Minibinder design against a GLPGLI family protein

The target was a GLPGLI family protein from unclassified Bacteroidota.

Target sequence: MKQKLLYIFFFAVSNLFSQVDSVNLIKYSTDYRFKDGIFLTFEYVKSNSPIPKTNIQFITESDDIDYYTKLFNQKKITYTDNGKTVEISSENVWGFSKNGTLYIQWNNELFRIPYIGSISHFIANVTLYRDRFQDPFMYDPYFSSFPQPSYSSKETRQFLLDFSSGQIIEYNVQNVSAILMRDTELFDEYNLLKKRKKRQLMFLYIRRFNERNPLYFPKN

Starting binder sequence: MSKKELAEEIIEEFFEKNPDGSIDNEDLNKLFKEFKKKYKASEKDLDDDLDLFMEEVYEYMFR

Computed backbone of the complex, before any changes:
């Protein structure tokens, strides 16, 4: 199975001149470093071609340890593209890389992604809102005239980033099993495990998936 | 005991009982809450404390 965006992009380009082999791609490893800068969309991440700090118009010094946090707190980001000044809404930027490490903007927060692969993994302290608002089976005339308090809690949760689609996926047995369907040998092994073992071995099977289905980046 | 040493202790104890395993979200939340309680973490340090704690989690998950 091809990695959809990287291989589709390279196959589409290669079909104009000939089929491209893997010589033009670099297999991801822990030695691989993302270039420093902002990624406007996920496509910039897949090509490791961010907008560098040198092209960004921002008052904060480029060596400020909080540079990207301050940049993403702006409503708009201004950068130079081929000599032209371009302005974009900061909330629409995918994320950034700093010191070789990838960060995603998700729900107006920035999260480091320490484990990179075809299925990447990260951990975040997320705000969960618990609201029983507008449940028709819970509707009660007396209850509906009384304000329902909304409340939130912070929970530490694990997430997966599917590098083929750019989708963030919750880290649980059901979603790991669904991912493994792309590798029938791993899926068949995992599916035979009892539920406790499935839960215990989720990360092991993600690692095995990434080893068998590696992530590739364009040579630069 | 430093923050790092406390995190190492908590995470090591969990993975000693689960040497081949991952950590699910339920266990991760319990351990991080235990870490915050034992260290008496303030809300202003919460994101940094999470990052430090998760580095230890990843050390064991990647071993």

Every structure and binding outcome described here was computed, not measured.

The first variant, p.Met61Leu/p.Phe62Arg, altered the end of the binder's third helix, where Met61 lay against the target's Phe203 and Phe62 against its Tyr115 and Phe203. The pair was predicted to improve binding and was kept. Leu61 still touched Phe203 and added a backbone hydrogen bond to the target's Arg207, while Arg62 bonded to the backbone of target Pro114. These polar contacts may have outweighed the lost aromatic packing.

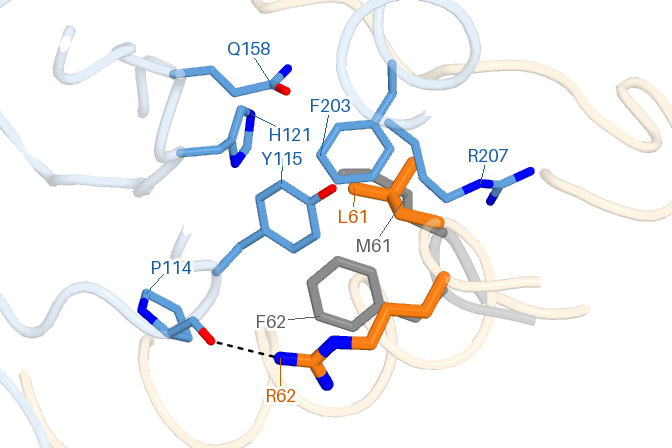
The p.Met61Leu/p.Phe62Arg site near Pro114, Tyr115, Phe203 and Arg207, with old side chains gray, new ones orange and target residues blue. Here and below, any dashes link polar atoms that lie close in one sampled model; only those that persist from model to model count as bonds in the text.

In p.Asn29Lys/p.Leu46Met, the second helix lost Asn29, which hydrogen-bonded to the backbone of target Thr156, and the third lost Leu46, which rested on target Asn125. The variant was predicted to bind worse and was dropped. It had no reliable modelled placement, leaving the cause uncertain.

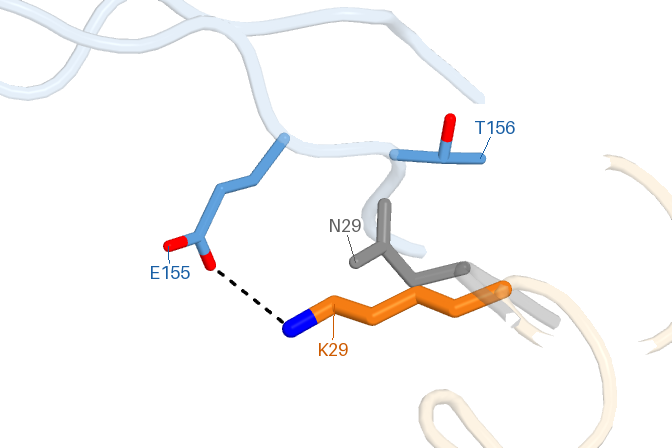
p.Asn29Lys beside target Glu155 and Thr156.

Next came p.Asp20Glu/p.Glu55Asp. Asp20, in the binder's first loop, grazed the target's Gln200 and Leu201, and Glu55, in the third helix, formed a salt bridge with its Arg112. The change was computed to be favorable and was carried forward. Asp55 preserved the bridge, and binder Asp51 also met Arg112. Glu20 paired with target Lys197 and packed on Leu201, so its longer reach may have helped.

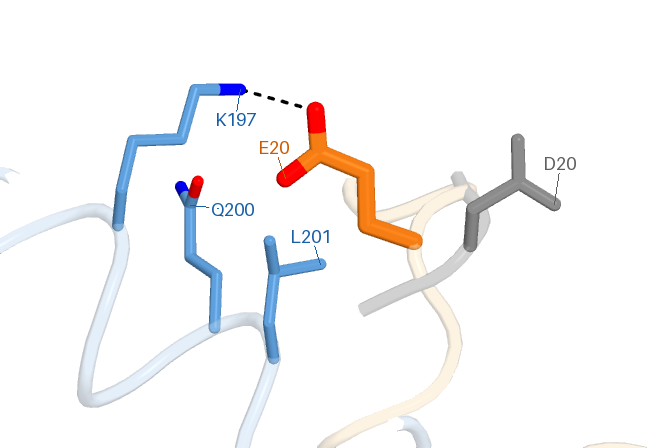
p.Asp20Glu with target Lys197, Gln200 and Leu201.

The substitutions p.Asp24Asn/p.Tyr58Phe involved a loop residue that only brushed target Gln158 and a third-helix tyrosine that packed on the target's Pro114, Tyr115, His121 and Ile123 and hydrogen-bonded to His121. They were predicted to impair binding greatly and were discarded. No dependable pose emerged, although phenylalanine's lack of a hydroxyl for His121 was a plausible cause.

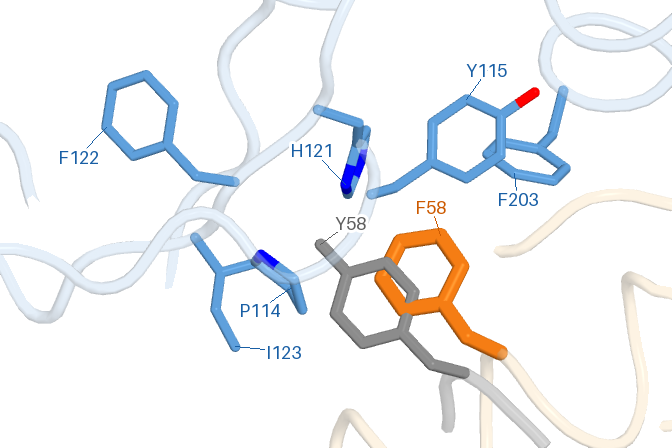
p.Tyr58Phe among target Pro114, Tyr115, His121 and Ile123.

With p.Glu20Asp/p.Leu61Asp, the changes fell on the glutamate paired with target Lys197 and the leucine against target Phe203. This variant was predicted to bind far worse and was set aside. Asp61 gained a salt bridge to target Arg207, but the Lys197 bridge vanished and binder Tyr58 lost contact with target Ile123 and the His121 backbone. A charge beside the nonpolar Phe203 ring may have been costly.

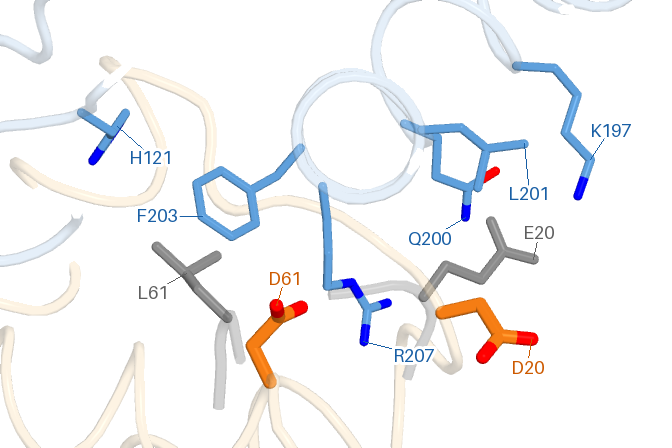
p.Glu20Asp/p.Leu61Asp near target Lys197, Phe203 and Arg207.

Both substitutions in p.Glu20Tyr/p.Ile23Leu lay in the first loop, where Glu20 met the target's Lys197 and Leu201 and the Ile23 backbone bonded to its Gln158. They were computed to be unfavorable and were not kept. Leu23 retained the bond, but Tyr20 only skimmed the target, and binder Tyr58 left target Ile123. The weaker contacts at either site could have contributed.

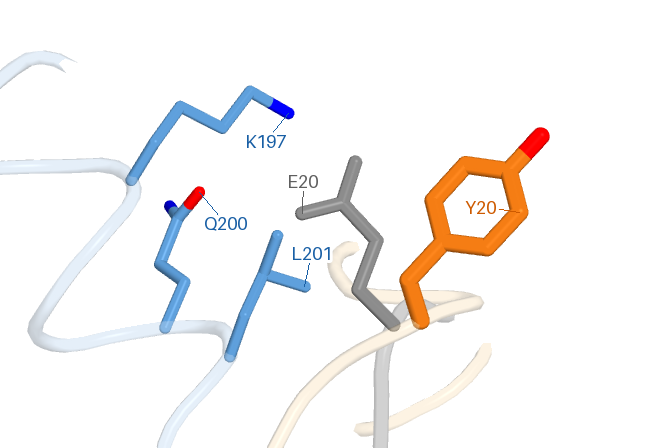
p.Glu20Tyr near target Lys197, Gln200 and Leu201.

The variant p.Asp24Phe/p.Arg63Phe replaced the aspartate lightly touching target Gln158 and the terminal arginine, whose backbone bonded to target Arg207. It was predicted to bind worse and was dropped. Phe63 kept that bond, Phe24 packed on the target's Arg199 and Met202, and binder Glu26 paired with Arg199. These added contacts did not explain the result.

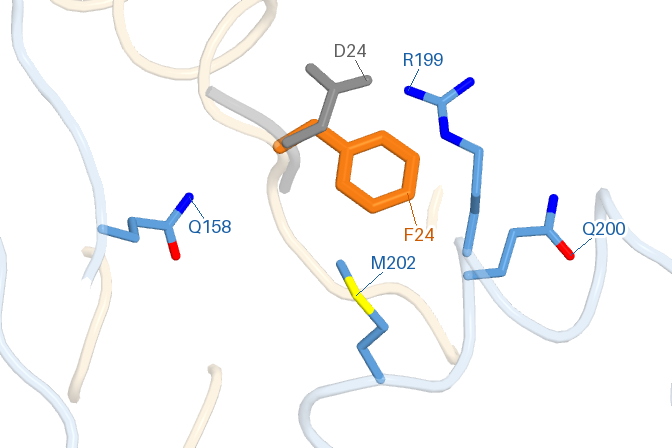
p.Asp24Phe with target Gln158, Arg199 and Met202.

In p.Ile23Pro/p.Phe32Tyr, the outgoing isoleucine bonded through its backbone to target Gln158, and the phenylalanine, in the second helix, scarcely reached target Thr156. The pair was predicted to improve binding, giving a new best design so far. Pro23 kept the bond and Tyr32 stayed peripheral. Binder Asp24 gained a salt bridge to target Arg199, while Glu20 lost its bridge to target Lys197. Proline restricts the backbone and may have steadied the loop.

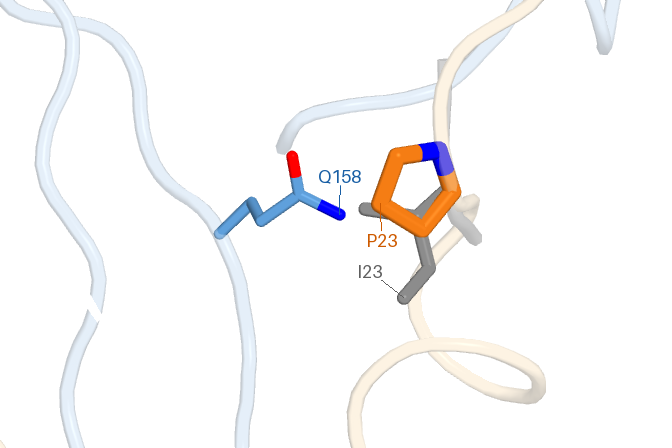
p.Ile23Pro beside target Gln158.

The same positions changed in p.Pro23Asn/p.Tyr32Ile, removing the proline at target Gln158 and the tyrosine grazing target Asn125 and Thr156. This was computed to be strongly unfavorable and was discarded. Asn23 added contacts with the target's Tyr171 and Phe203, and Ile32 packed on Thr156, but binder Leu50 came away from target Ala124 and Asn125. A looser loop may have shifted the fit.

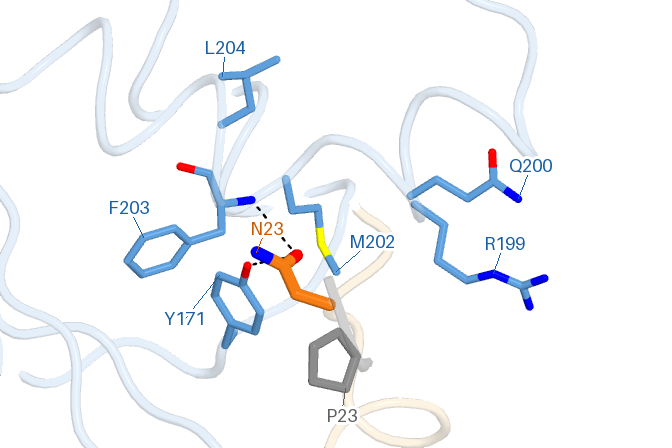
p.Pro23Asn near target Tyr171 and Phe203.

Then p.Asn29Asp/p.Tyr58Glu put acids in place of the asparagine bonded to target Thr156 and the tyrosine nestled against target His121. The variant was predicted to bind worse and was not kept. Asp29, unable to donate a side-chain hydrogen bond, lost the link to the Thr156 backbone. Glu58 still bonded to His121 but no longer packed on it or on target Tyr115. Either loss could have mattered.

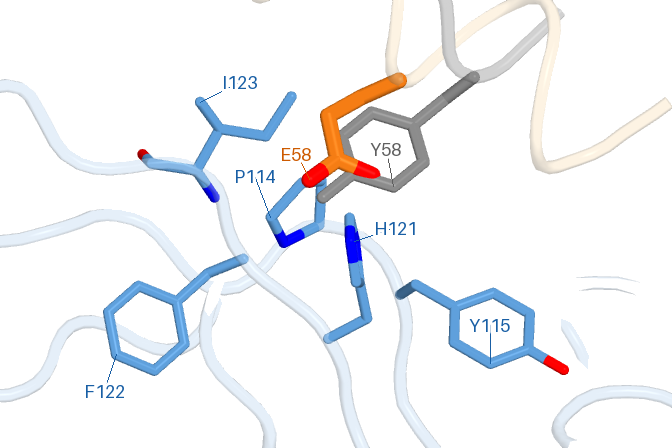
p.Tyr58Glu among target Pro114, Tyr115, His121 and Ile123.

The pair p.Tyr32Phe/p.Arg62Lys exchanged a tyrosine at the fringe of target Asn125 and Thr156 and the arginine bonded to the target's Pro114 backbone. Predicted binding was about the same, and the best design so far stood. Both new residues made only glancing contact. Neither the hydroxyl nor the arginine's bond seemed essential, which pointed to Pro23 as the likelier source of the gain from p.Ile23Pro/p.Phe32Tyr.

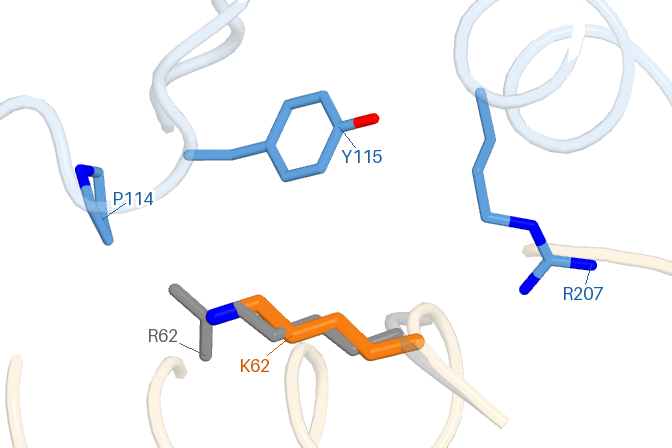
p.Arg62Lys near target Pro114, Tyr115 and Arg207.

Two side chains shrank in p.Ser22Gly/p.Met54Val. Ser22, in the first loop, hydrogen-bonded to the backbone of target Gln200, and Met54, in the third helix, lay on target Ile123. The change was computed to be favorable and was adopted. Gly22 kept the backbone-to-backbone bond, Val54 still met Ile123, and the binder's Asp24 backbone gained a bond to target Gln158. Smaller residues may have let the surfaces settle together.

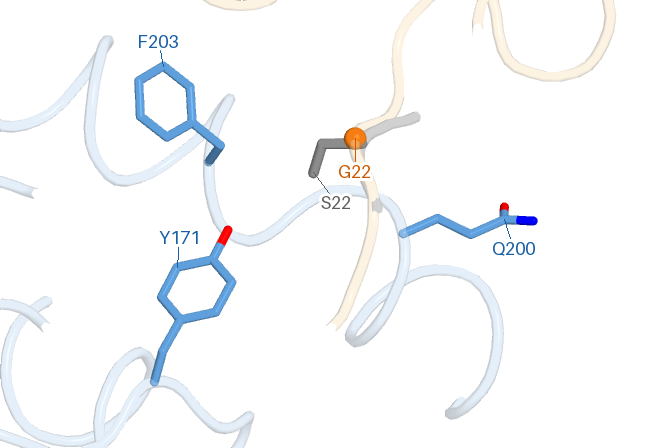
p.Ser22Gly with target Tyr171, Gln200 and Phe203.

The variant p.Asp24Thr/p.Tyr58Phe altered that aspartate at target Gln158, along with the tyrosine hydrogen-bonded to target His121. It was predicted to bind worse and was dropped. Thr24 lost the Gln158 bond, and Phe58 kept all the packing but no hydrogen bonds. This suggested a role for the hydroxyl, though position 24 could have shared the responsibility.

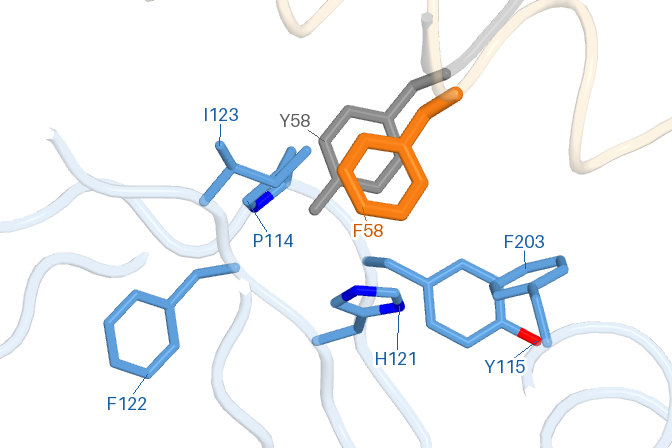
p.Tyr58Phe against target Pro114, Tyr115, His121 and Ile123.

Early in the third helix, p.Leu46Gln/p.Asp47Tyr replaced residues that just reached the target's Asn125 and Lys154, respectively. It was computed to be roughly neutral and was not carried forward. Neither new residue touched the target consistently, so these positions probably lay outside the working interface.

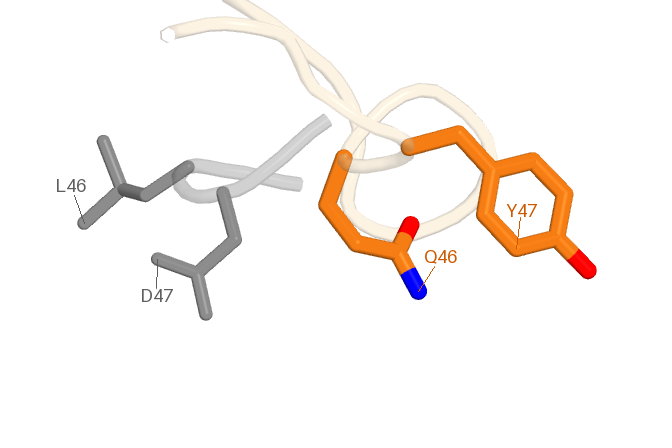
p.Leu46Gln/p.Asp47Tyr, with the old binder laid onto the new pose and no target residue close enough to draw.

In the second helix, p.Asn25Ile/p.Asn29Lys removed Asn25, which packed on target Arg157 and hydrogen-bonded to target Gln158, and Asn29, bonded to target Thr156. The pair was predicted to impair binding severely and was discarded. Both replacements packed on the target without those bonds, and binder Leu28 lost contact with Thr156 and Gln158. The exposed backbone of this target strand probably needed the amides as partners.

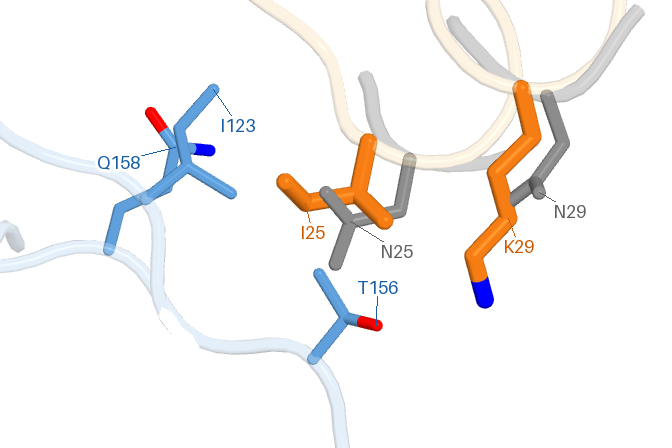
p.Asn25Ile/p.Asn29Lys near target Ile123, Thr156 and Gln158, with the old binder laid onto the new pose.

With p.Pro23Gln/p.Tyr32Ser, polar residues replaced the proline at target Gln158 and the tyrosine skimming target Asn125 and Thr156. The variant was predicted to bind much worse and was set aside. Gln23 kept the backbone bond, Ser32 stayed marginal and binder Glu20 regained target Lys197, while Leu50 left target Ala124. These modest shifts explained little, so lost loop rigidity or poorer packing within the binder may have been responsible.

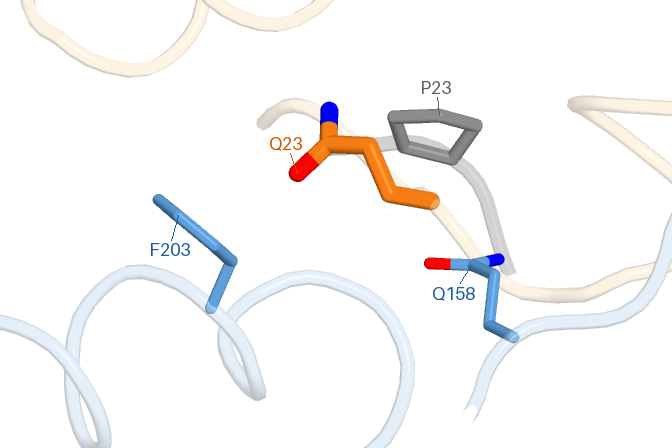
p.Pro23Gln near target Gln158 and Phe203.

The loop substitutions p.Glu20Met/p.Pro23Phe replaced a glutamate now only brushing the target's Leu201 and Leu204, and the proline bonded to its Gln158. They were computed to be strongly unfavorable and were dropped. Met20 packed on Leu201 and Phe23 on Gln158, with the backbone bond intact. Loop shape again seemed to matter more than added contact.

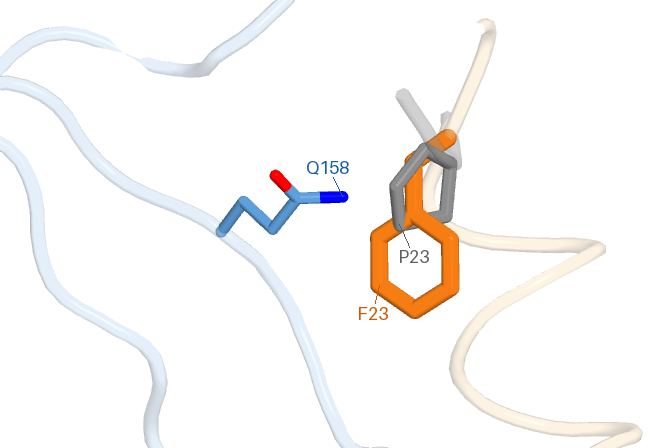
p.Pro23Phe beside target Gln158.

In p.Leu50Phe/p.Tyr58Trp, larger residues replaced the third-helix leucine on target Ala124 and Asn125 and the tyrosine at target His121. The variant was predicted to bind far worse and was not kept. Phe50 spread onto the target's Ile123 and Thr156, while Trp58 lost His121 and Ile123 and reached Phe203 instead. The extra bulk probably disturbed the helix's seating.

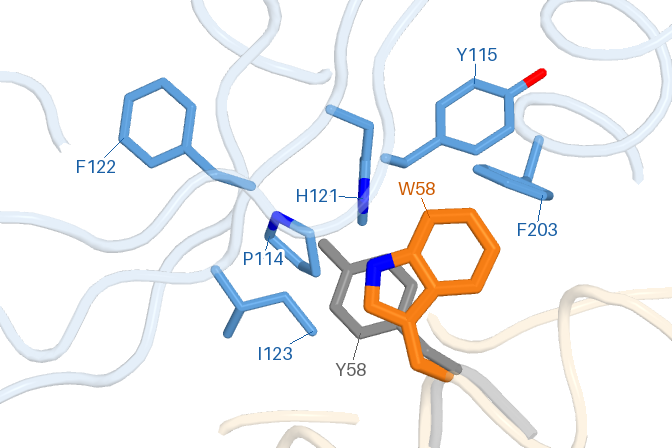
p.Leu50Phe/p.Tyr58Trp at position 58, with target Pro114, Tyr115, His121, Ile123 and Phe203.

The best design overall carried p.Asp20Glu/p.Ser22Gly/p.Ile23Pro/p.Phe32Tyr/p.Met54Val/p.Glu55Asp/p.Met61Leu/p.Phe62Arg. It had a confidently modelled interface and was predicted to bind far better than the starting design.

Final binder sequence: MSKKELAEEIIEEFFEKNPEGGPDNEDLNKLYKEFKKKYKASEKDLDDDLDLFVDEVYEYLRR

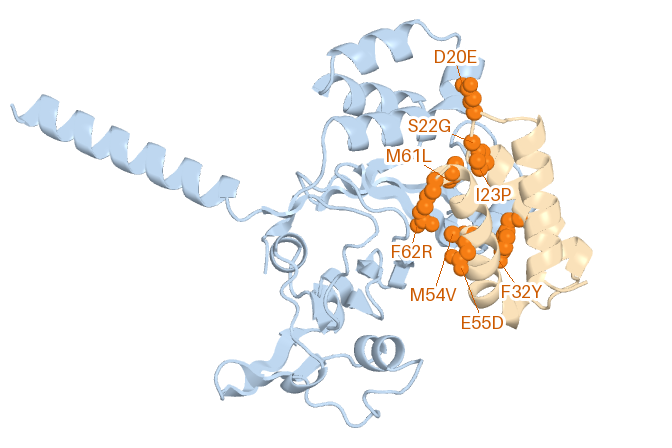
The final complex, with the target pale blue, the binder pale orange and side chains that differ from the start as orange spheres.

Substitutions always came in pairs, so individual preferences remained inferences. The predictions favored a binder loop with Gly22, Pro23 and Asp24 presenting its backbone to the target's Gln200 and Gln158. In the second helix they favored amides at 25 and 29 for the target's Thr156 to Gln158 strand, with Leu28 packed alongside. In the third they favored aliphatic residues at 50 and 54 over target Ile123 to Asn125, acids at 51 and 55 for target Arg112, tyrosine at 58 to pack and hydrogen-bond at target His121, and leucine at 61 on target Phe203. Positions 46 and 47 appeared tolerant, as did lysine at 62 and either phenylalanine or tyrosine at 32.

The predictions argued against replacing Pro23, Asp24, either interface asparagine or Tyr58, against a charge at 61, and against adding large hydrophobic side chains simply to gain contact.